Q: The target is a bacterial YCII-related domain-containing protein.

Target sequence: MQYLLLCCFDEERWANLPESRRDEIMRQYGAWKQEITQSGQYRAGAKLQPTSSATTIRARHGKPTLTDGPFAETKEQLGGYHLIECQDLDEALAVARRIPTLDAGGVIEVRPLDPTM

Starting nanobody sequence: QVQLVESGGGLVQPRGSLRLSCAASGFTLSSTVTSWYRQAPGKEREMVSTIYKKGRIINYSDSVKGRFTISRDNAKNTVYLHMNSLKPEDTAVYYCNALTRKIDPWGQGTQVTVSS

The predicted pose of the binder on its target:
């Protein structure tokens, strides 16, 4: 079964971390990705550019409109994603909880894919 | 009433070997994702090895790969960490953890000290 890991972080908090802390987190993240790639659990993923690069499209009165920025204004914003293949939610949680941004205040939503789509 | 109890730690010389045990009660280990973690003084806790429900998927940290082996005995409801070629850098408290959506128990830890 496939799970999407939605990796969120407060962008200001990330920018304010010491450079050495960000470097260590990114090194640990690379090790994490390598481990689950070798185990065959990793399928796809990407780091996103900051929300300052986002454009939101809504339909308003049947008409698409564009606004700068993300669709939701939340403290933690989506900064990346991973698609993983796991037996069940227990395995997906075991994989996700080792993502190193969690130790620095990151948040991860684990969402199973709908197999009928 | 779920519980994990680690044992088998001790003092060993460099290049020595140890086997750690983690016995579970109140739940079935083979129904969990089971991991060994370690924490050295002044350092963050780090994953050492993980065995998944099917047992065919096993992860090791790079620092222990080739030297440590995780295994599980389902009849004894126990997970093991076989440690070989021990180094002073392996000195830490070793913790067992079992994870499901519903539970996340940790053991109290067992001390491993590798003399320098």
């Amino acid at each position: 079964m496939q799970y999407l890991l939605l990796c969120c972080f407060d962008e200001e908090r990330w920018a304010n971390l010491p450079e050495s802390r960000r470097d260590e987190i990114m090194r640990q993240y690379g090790a994490w990705k390598q481990e689950i790639t070798q185990s065959g659990q990793y399928r796809a993923g990407a780091k996103l550019q900051p929300t300052s690069s986002a454009t939101t499209i809504r339909a308003r009165h049947g008409k698409p409109t564009l606004t700068d920025g993300p669709f939701a204004e939340t403290k933690e914003q989506l900064g990346g994603y991973h698609l993983i293949e796991c037996q069940d939610l227990d395995e997906a949680l075991a994989v996700a909880r080792r993502i190193p941004t969690l130790d620095a205040g990151g948040v991860i939503e684990v969402r199973p894919l709908d197999p009928t789509m | 009433q779920v519980q994990l109890v680690e044992s088998g730690g001790g003092l060993v010389q460099p290049r020595g070997s140890l086997r750690l045990s983690c016995a579970a009660s109140g739940f079935t280990l083979s129904s969990t994702v089971t991991s060994w973690y370690r924490q050295a003084p002044g350092k963050e806790r780090e994953m050492v090895s993980t065995i998944y429900k099917k047992g065919r998927i096993i992860n090791y940290s790079d620092s222990v790969k080739g030297r440590f082996t995780i295994s599980r005995d389902n009849a004894k409801n126990t997970v093991y960490l076989h440690m070989n070629s021990l180094k002073p850098e392996d000195t830490a408290v070793y913790y067992c953890n079992a994870l499901t959506r519903k539970i996340d128990p940790w053991g109290q830890g067992t001390q491993v000290t590798v003399s320098s």

A: All structures and binding outcomes discussed here are computed, not measured.

Q: The starting nanobody is the reference for round 1. What does Leu29Val, in CDR1, do?

A: It is predicted to be very damaging. Leu29 has no stable contact with the target, yet with valine the model cannot place the nanobody reliably. Contacts do not explain this; the leucine may support the shape of its loop.

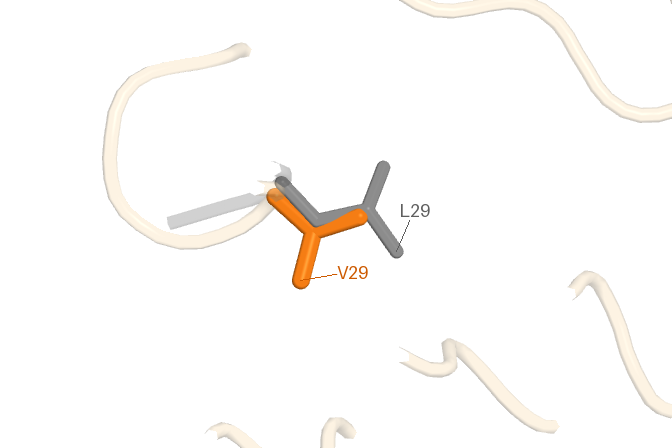
Leu29Val laid onto the reference pose, with the old side chain gray and the new one orange; target residues, blue in close-ups, are too distant to appear. Only one of the repeated predictions is pictured each time, with dashes for its possible hydrogen bonds; only those that persist from model to model count as bonds in the text.

Q: How does Leu99Asp, in CDR3, fare in round 2?

A: It ranks far worse. Leu99 rests against the target's helical residues Leu93, Ala94 and Arg97, and the variant has no dependable binding mode. Although aspartate could in principle pair with arginine, burying a charge on this largely nonpolar patch is probably too costly.

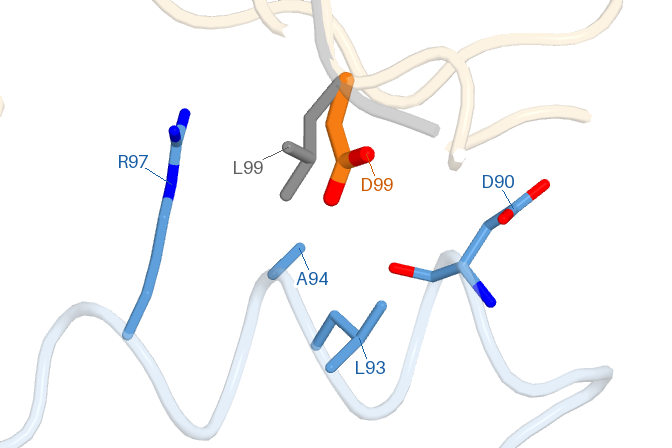
Leu99Asp laid onto the reference pose, with target Asp90, Leu93, Ala94 and Arg97.

Q: And Thr100Met, next along CDR3, in round 3?

A: Predicted binding is weaker. Threonine sits against the target's Asp90, whereas methionine only grazes it. A long, nonpolar side chain seems a poorer match for this acidic spot than a small, polar one.

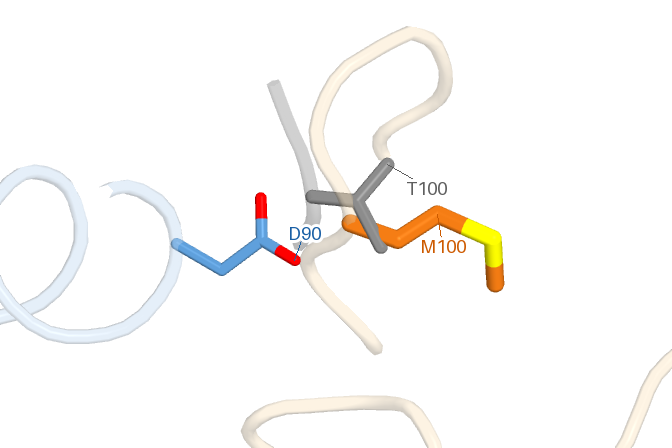
Thr100Met beside target Asp90.

Q: Round 4 brings Ile57Val in CDR2. What happens?

A: Computed binding goes up, and this variant becomes the reference. Isoleucine only brushes the target's Ser39 and Gln41, while valine settles against Gln41. Elsewhere, the binder's Tyr52 gains contact with Gln41, its Lys53 makes a backbone hydrogen bond to target Glu91, and its Asn59 hydrogen-bonds to Ser39. Trimming one carbon may let the whole loop sit closer.

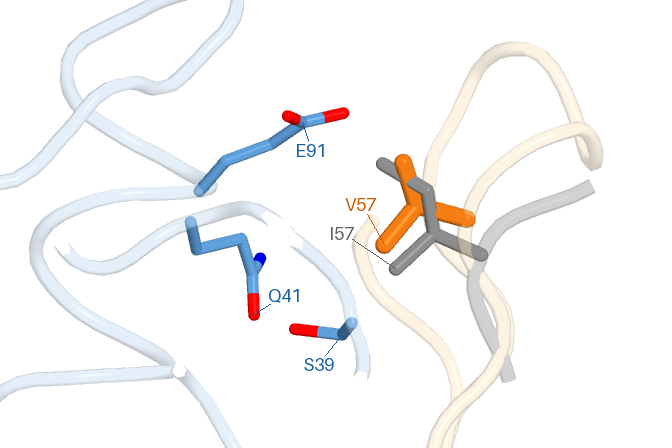
Ile57Val with target Ser39, Gln41 and Glu91.

Q: What does Leu29Val do in round 5, now alongside Val57?

A: It again ranks far worse, with no reliable placement on the target. Leu29 still lacks a lasting target contact, so an indirect, structural role remains the plausible reading.

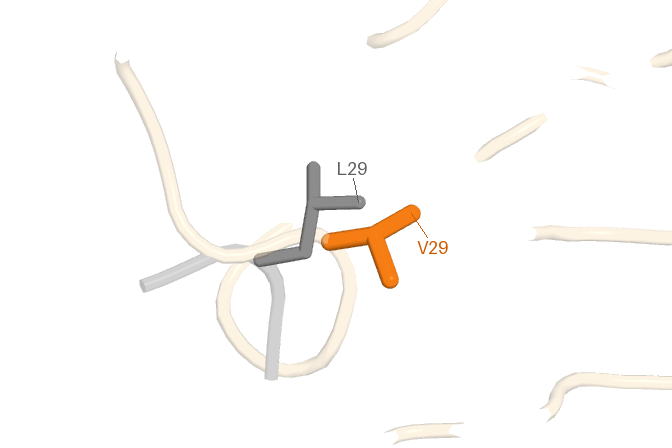
Leu29Val, with no target residue near enough to be drawn.

Q: What about Tyr52Trp, in CDR2, in round 6?

A: The variant is much less likely to bind, by the model. Tyr52 hydrogen-bonds to the target's Gln41 and fits against Gln41, Glu91 and Val95. With tryptophan, no convincing complex emerges. Its double ring lacks the hydroxyl and may be too bulky for the space.

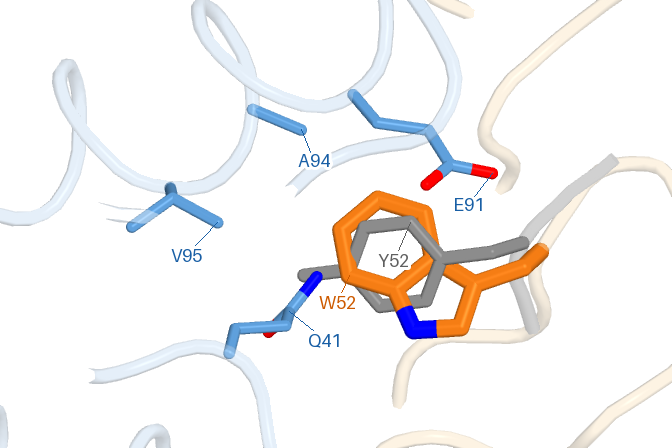
Tyr52Trp with target Gln41, Glu91, Ala94 and Val95.

Q: Round 7 is Val33Tyr, in CDR1. How does it compare?

A: Computed binding goes down sharply. Val33 nestles against Glu91 and Ala94 on the target helix, and the tyrosine variant cannot be positioned with confidence. There is probably no room for a ring so close to the helix.

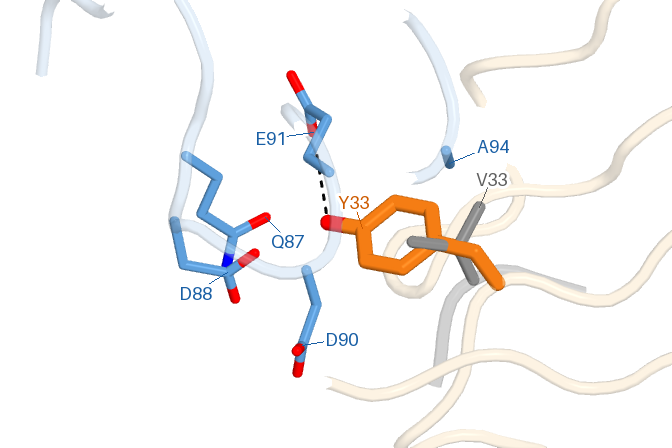
Val33Tyr with target Gln87, Asp88, Asp90, Glu91 and Ala94.

Q: What comes of Arg101Phe, in CDR3, in round 8?

A: It is predicted to be severely damaging. Arg101 lies against the target's Leu89 and makes a backbone hydrogen bond to Asp90. With phenylalanine, the binding mode becomes uncertain. A rigid, neutral ring may be a poor substitute for a flexible, positive side chain near that aspartate.

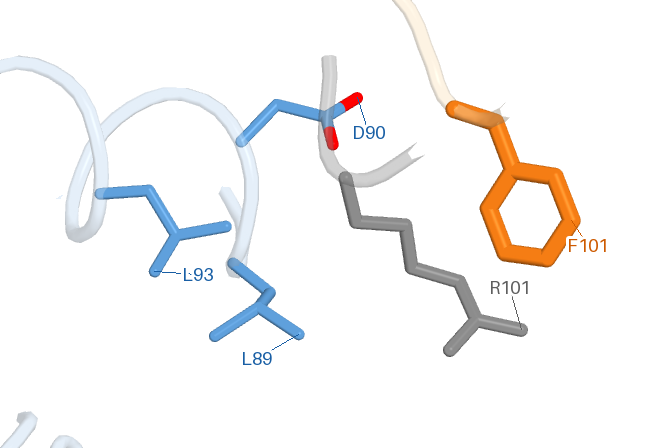
Arg101Phe laid onto the reference pose, with target Leu89, Asp90 and Leu93.

Q: And Tyr52Arg in round 9?

A: Predicted binding is far weaker. Tyrosine's contacts with target Gln41, Glu91 and Val95 give way to a complex the model cannot settle. Arginine could complement the glutamate's charge, but the shape of the tyrosine ring appears to matter more.

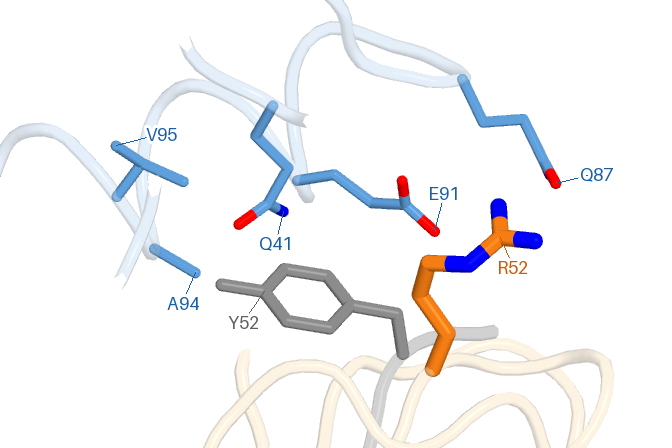
Tyr52Arg laid onto the reference pose, with target Gln41, Gln87, Glu91, Ala94 and Val95.

Q: How does Leu99Phe do in round 10?

A: It is predicted to be advantageous and joins Val57 in the reference. Phenylalanine covers the same target residues as leucine: Leu93, Ala94 and Arg97. The binder also gains contact between its Lys53 and target Glu91, a hydrogen bond from its Asn59 to the backbone of target Glu35, and a salt bridge from its Arg101 to target Asp90. Taken with the aspartate result, this suggests the patch favors a broad hydrophobic side chain.

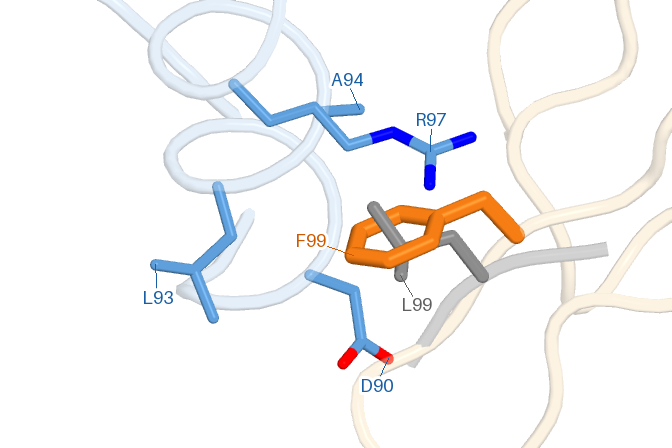
Leu99Phe with target Asp90, Leu93, Ala94 and Arg97.

Q: Round 11 is Tyr52Thr. What is the result?

A: It ranks far worse. Tyrosine lies against the target's Gln41, Glu91 and Val95; threonine instead touches and hydrogen-bonds to Gln87, and the nanobody shifts. The binder's Val33 trades target Ala94 for Asp90, and its Lys53 loses its hold on Glu91. Framework Glu44 gains a hydrogen bond to target Gln28 but comes near the like-charged Glu24. Threonine seems too small to preserve the seating that tyrosine provides.

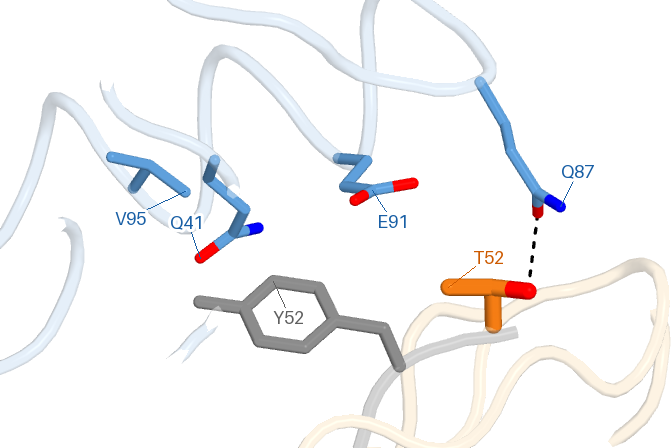
Tyr52Thr with target Gln41, Gln87, Glu91 and Val95.

Q: What does Lys53Asn, also in CDR2, do in round 12?

A: Computed binding drops steeply. Lys53 contacts an acidic cluster on the target, forming salt bridges with Asp88 and Asp90 and a backbone hydrogen bond to Glu91. Asparagine manages only a hydrogen bond to Asp88. The binder's Arg101 gains packing against Asp90, but its Asn59 loses the bond to target Glu35. Removing the positive charge is the likely cause of the drop.

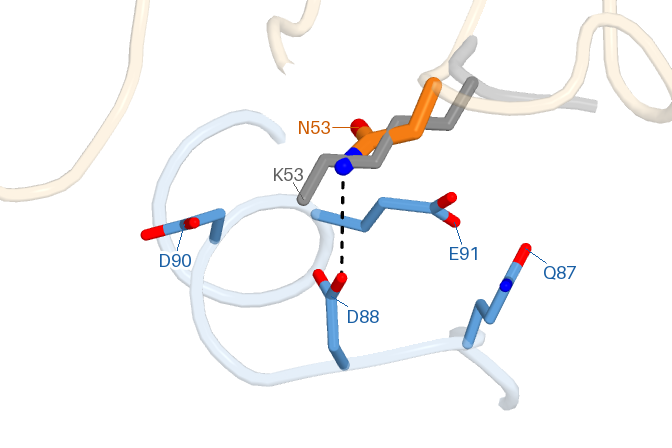
Lys53Asn with target Gln87, Asp88, Asp90 and Glu91.

Q: And the neighboring mutation, Lys54Ser, in round 13?

A: This variant is more likely to bind, by the model, so Ser54 is carried forward with Val57 and Phe99. Lysine leans on the target's Gln87, while serine only skims Gln87 and Glu91, and the bond from binder Asn59 to the target's Glu35 backbone disappears. The contacts do not account for the gain. Perhaps a small side chain is easier to accommodate than a long, flexible one.

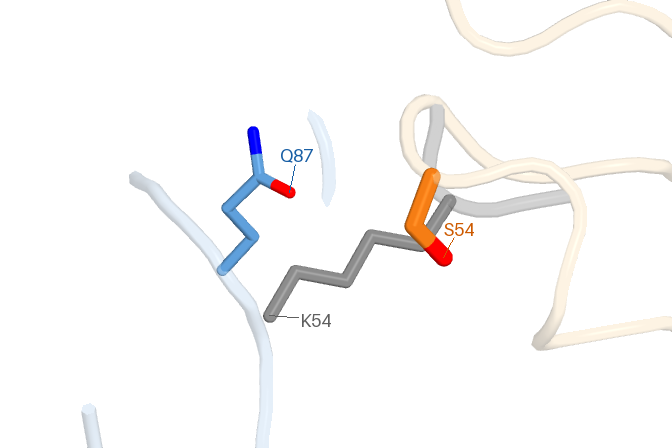
Lys54Ser beside target Gln87.

Q: With Ser54 in the reference, how does Lys53Asn fare in round 14?

A: Predicted binding is again much weaker. A hydrogen bond to target Asp88 replaces the salt bridges to Asp88 and Asp90 and the backbone bond to Glu91. The binder's Asn59 also loses a hydrogen bond to target Gln41. The two lysines are evidently not equivalent: position 54 can give up its charge, while position 53 appears to need it.

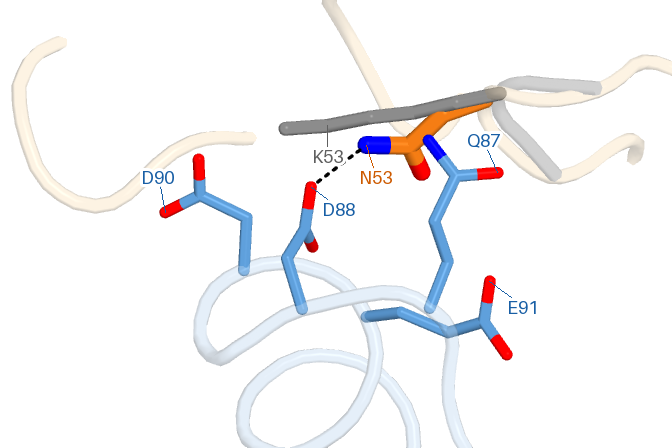
Lys53Asn among target Gln87, Asp88, Asp90 and Glu91.

Q: Round 15 brings Asn59Tyr, in CDR2. What follows?

A: It is predicted to be highly damaging. Asn59 hydrogen-bonds to the target's Ser39 and Gln41, and tyrosine gives up both bonds to lie against Glu35. The short amide probably has the reach and geometry these polar partners need, which the ring overshoots.

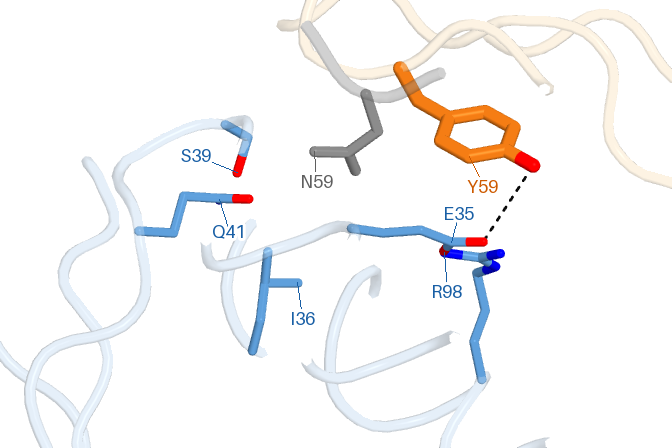
Asn59Tyr with target Glu35, Ile36, Ser39, Gln41 and Arg98.

Q: What about Val33Asn in round 16?

A: It ranks far worse. Valine's fit against target Glu91 and Ala94 is replaced by no trustworthy arrangement at all. Asparagine is near valine in size but polar, so together with the tyrosine result it suggests that this position needs to be both compact and nonpolar.

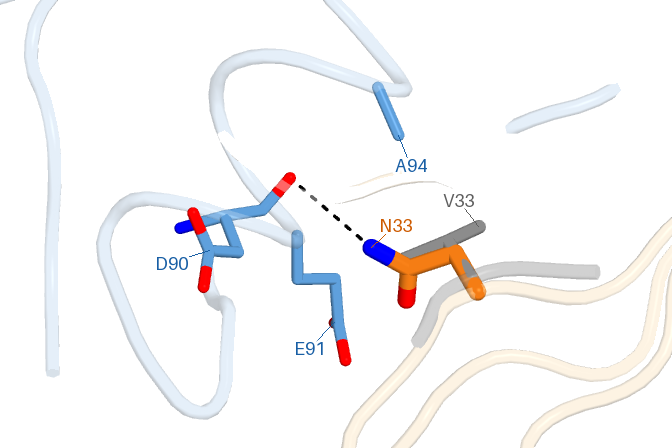
Val33Asn with target Asp90, Glu91 and Ala94.

Q: How does Thr100Ser compare in round 17?

A: It is predicted to be tolerated, ranking about the same, and the reference keeps threonine. Serine holds the contact with target Asp90, and the binder's Arg101 gains packing there too. Threonine's methyl group seems dispensable.

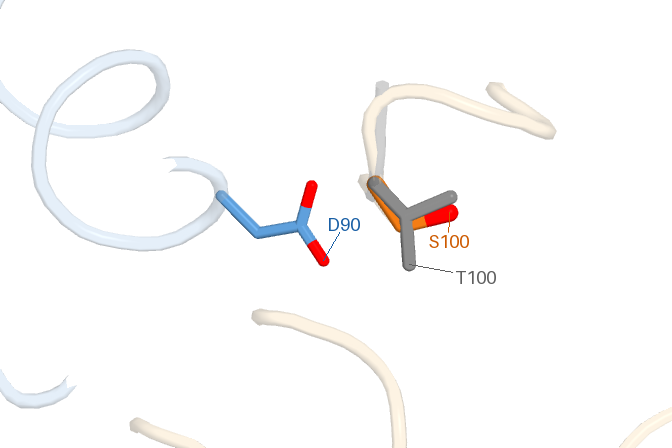
Thr100Ser beside target Asp90.

Q: Round 18 is Ile58Glu, in CDR2. What does it do?

A: Computed binding goes down a long way. Glutamate makes fuller contact with the target's Ser39, which isoleucine hardly reaches. However, the binder's Tyr52 loses its packing against target Gln41 and Val95, and its Lys53 loses the backbone bond to Glu91. The new charge may disturb the loop, trading central contacts for a peripheral one.

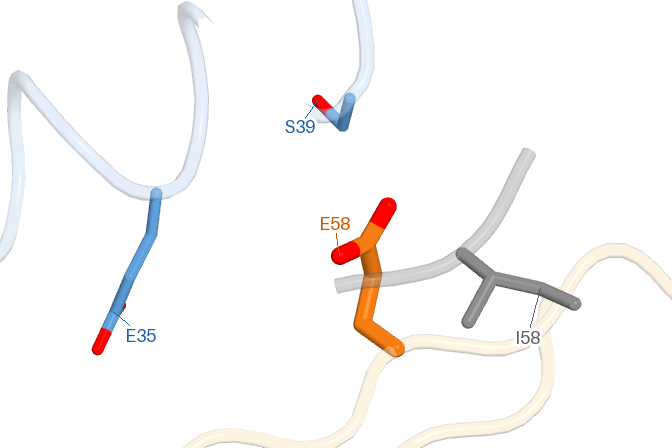
Ile58Glu with target Glu35 and Ser39.

Q: And Asn97Lys, in CDR3, in round 19?

A: The variant is far less likely to bind, by the model. The binder's Asn97 hydrogen-bonds to the target's Arg97, and with lysine no credible docking is found. Lysine cannot accept a hydrogen bond through its charged side chain and probably repels the arginine.

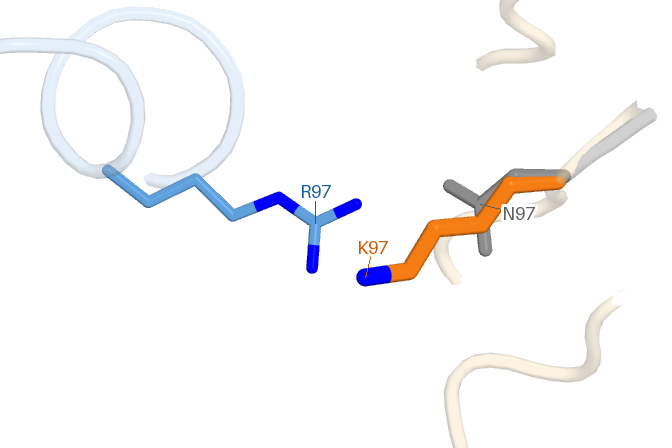
Asn97Lys laid onto the reference pose, with target Arg97.

Q: Which design ranks best overall?

A: The one carrying Lys54Ser, Ile57Val and Leu99Phe. It ranks far better than the start, and its interface is predicted with confidence.

Its sequence: QVQLVESGGGLVQPRGSLRLSCAASGFTLSSTVTSWYRQAPGKEREMVSTIYKSGRVINYSDSVKGRFTISRDNAKNTVYLHMNSLKPEDTAVYYCNAFTRKIDPWGQGTQVTVSS

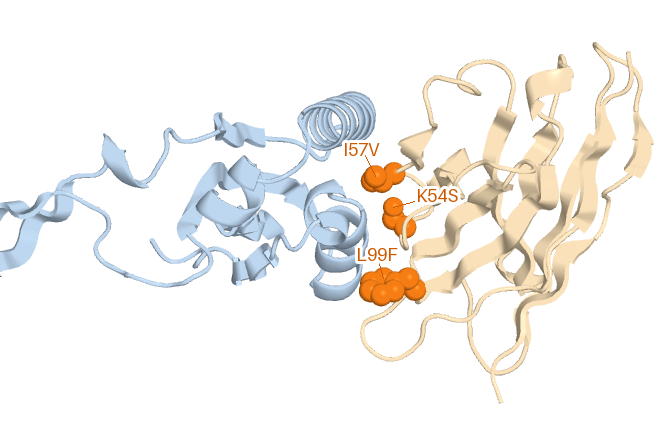
The whole final complex, with the target pale blue, the binder pale orange and side chains that differ from the start as orange spheres.

Q: What does this target want from a binder?

A: The predictions favor close packing along the target helix from Leu89 to Arg98. That means a broad hydrophobic Phe99 over target Leu93, Ala94 and Arg97, a compact nonpolar Val33 against Glu91 and Ala94, and Tyr52 spanning Gln41, Glu91 and Val95. Framework Met47 adds contact with target Arg98.

Around that core, they favor complementary charges and hydrogen bonds. The binder's Lys53 pairs with target Asp88 and Asp90, its Arg101 lies along Leu89 and Leu93, and its Asn97 and Asp104 engage target Arg97. On the adjoining polar patch, binder Asn59 bonds to Ser39 and Gln41, and framework Lys65 to Gln38. Small side chains suit binder positions 54, 57 and 100: serine, valine, and threonine or serine, respectively.

In the binder, the predictions argue against acidic residues at 58 or 99, a positive charge at 97, bulk at 33, 59 or 100, and polarity at 33. They also favor keeping Tyr52, Lys53 and Arg101, as well as Leu29, even though it makes no steady contact with the target.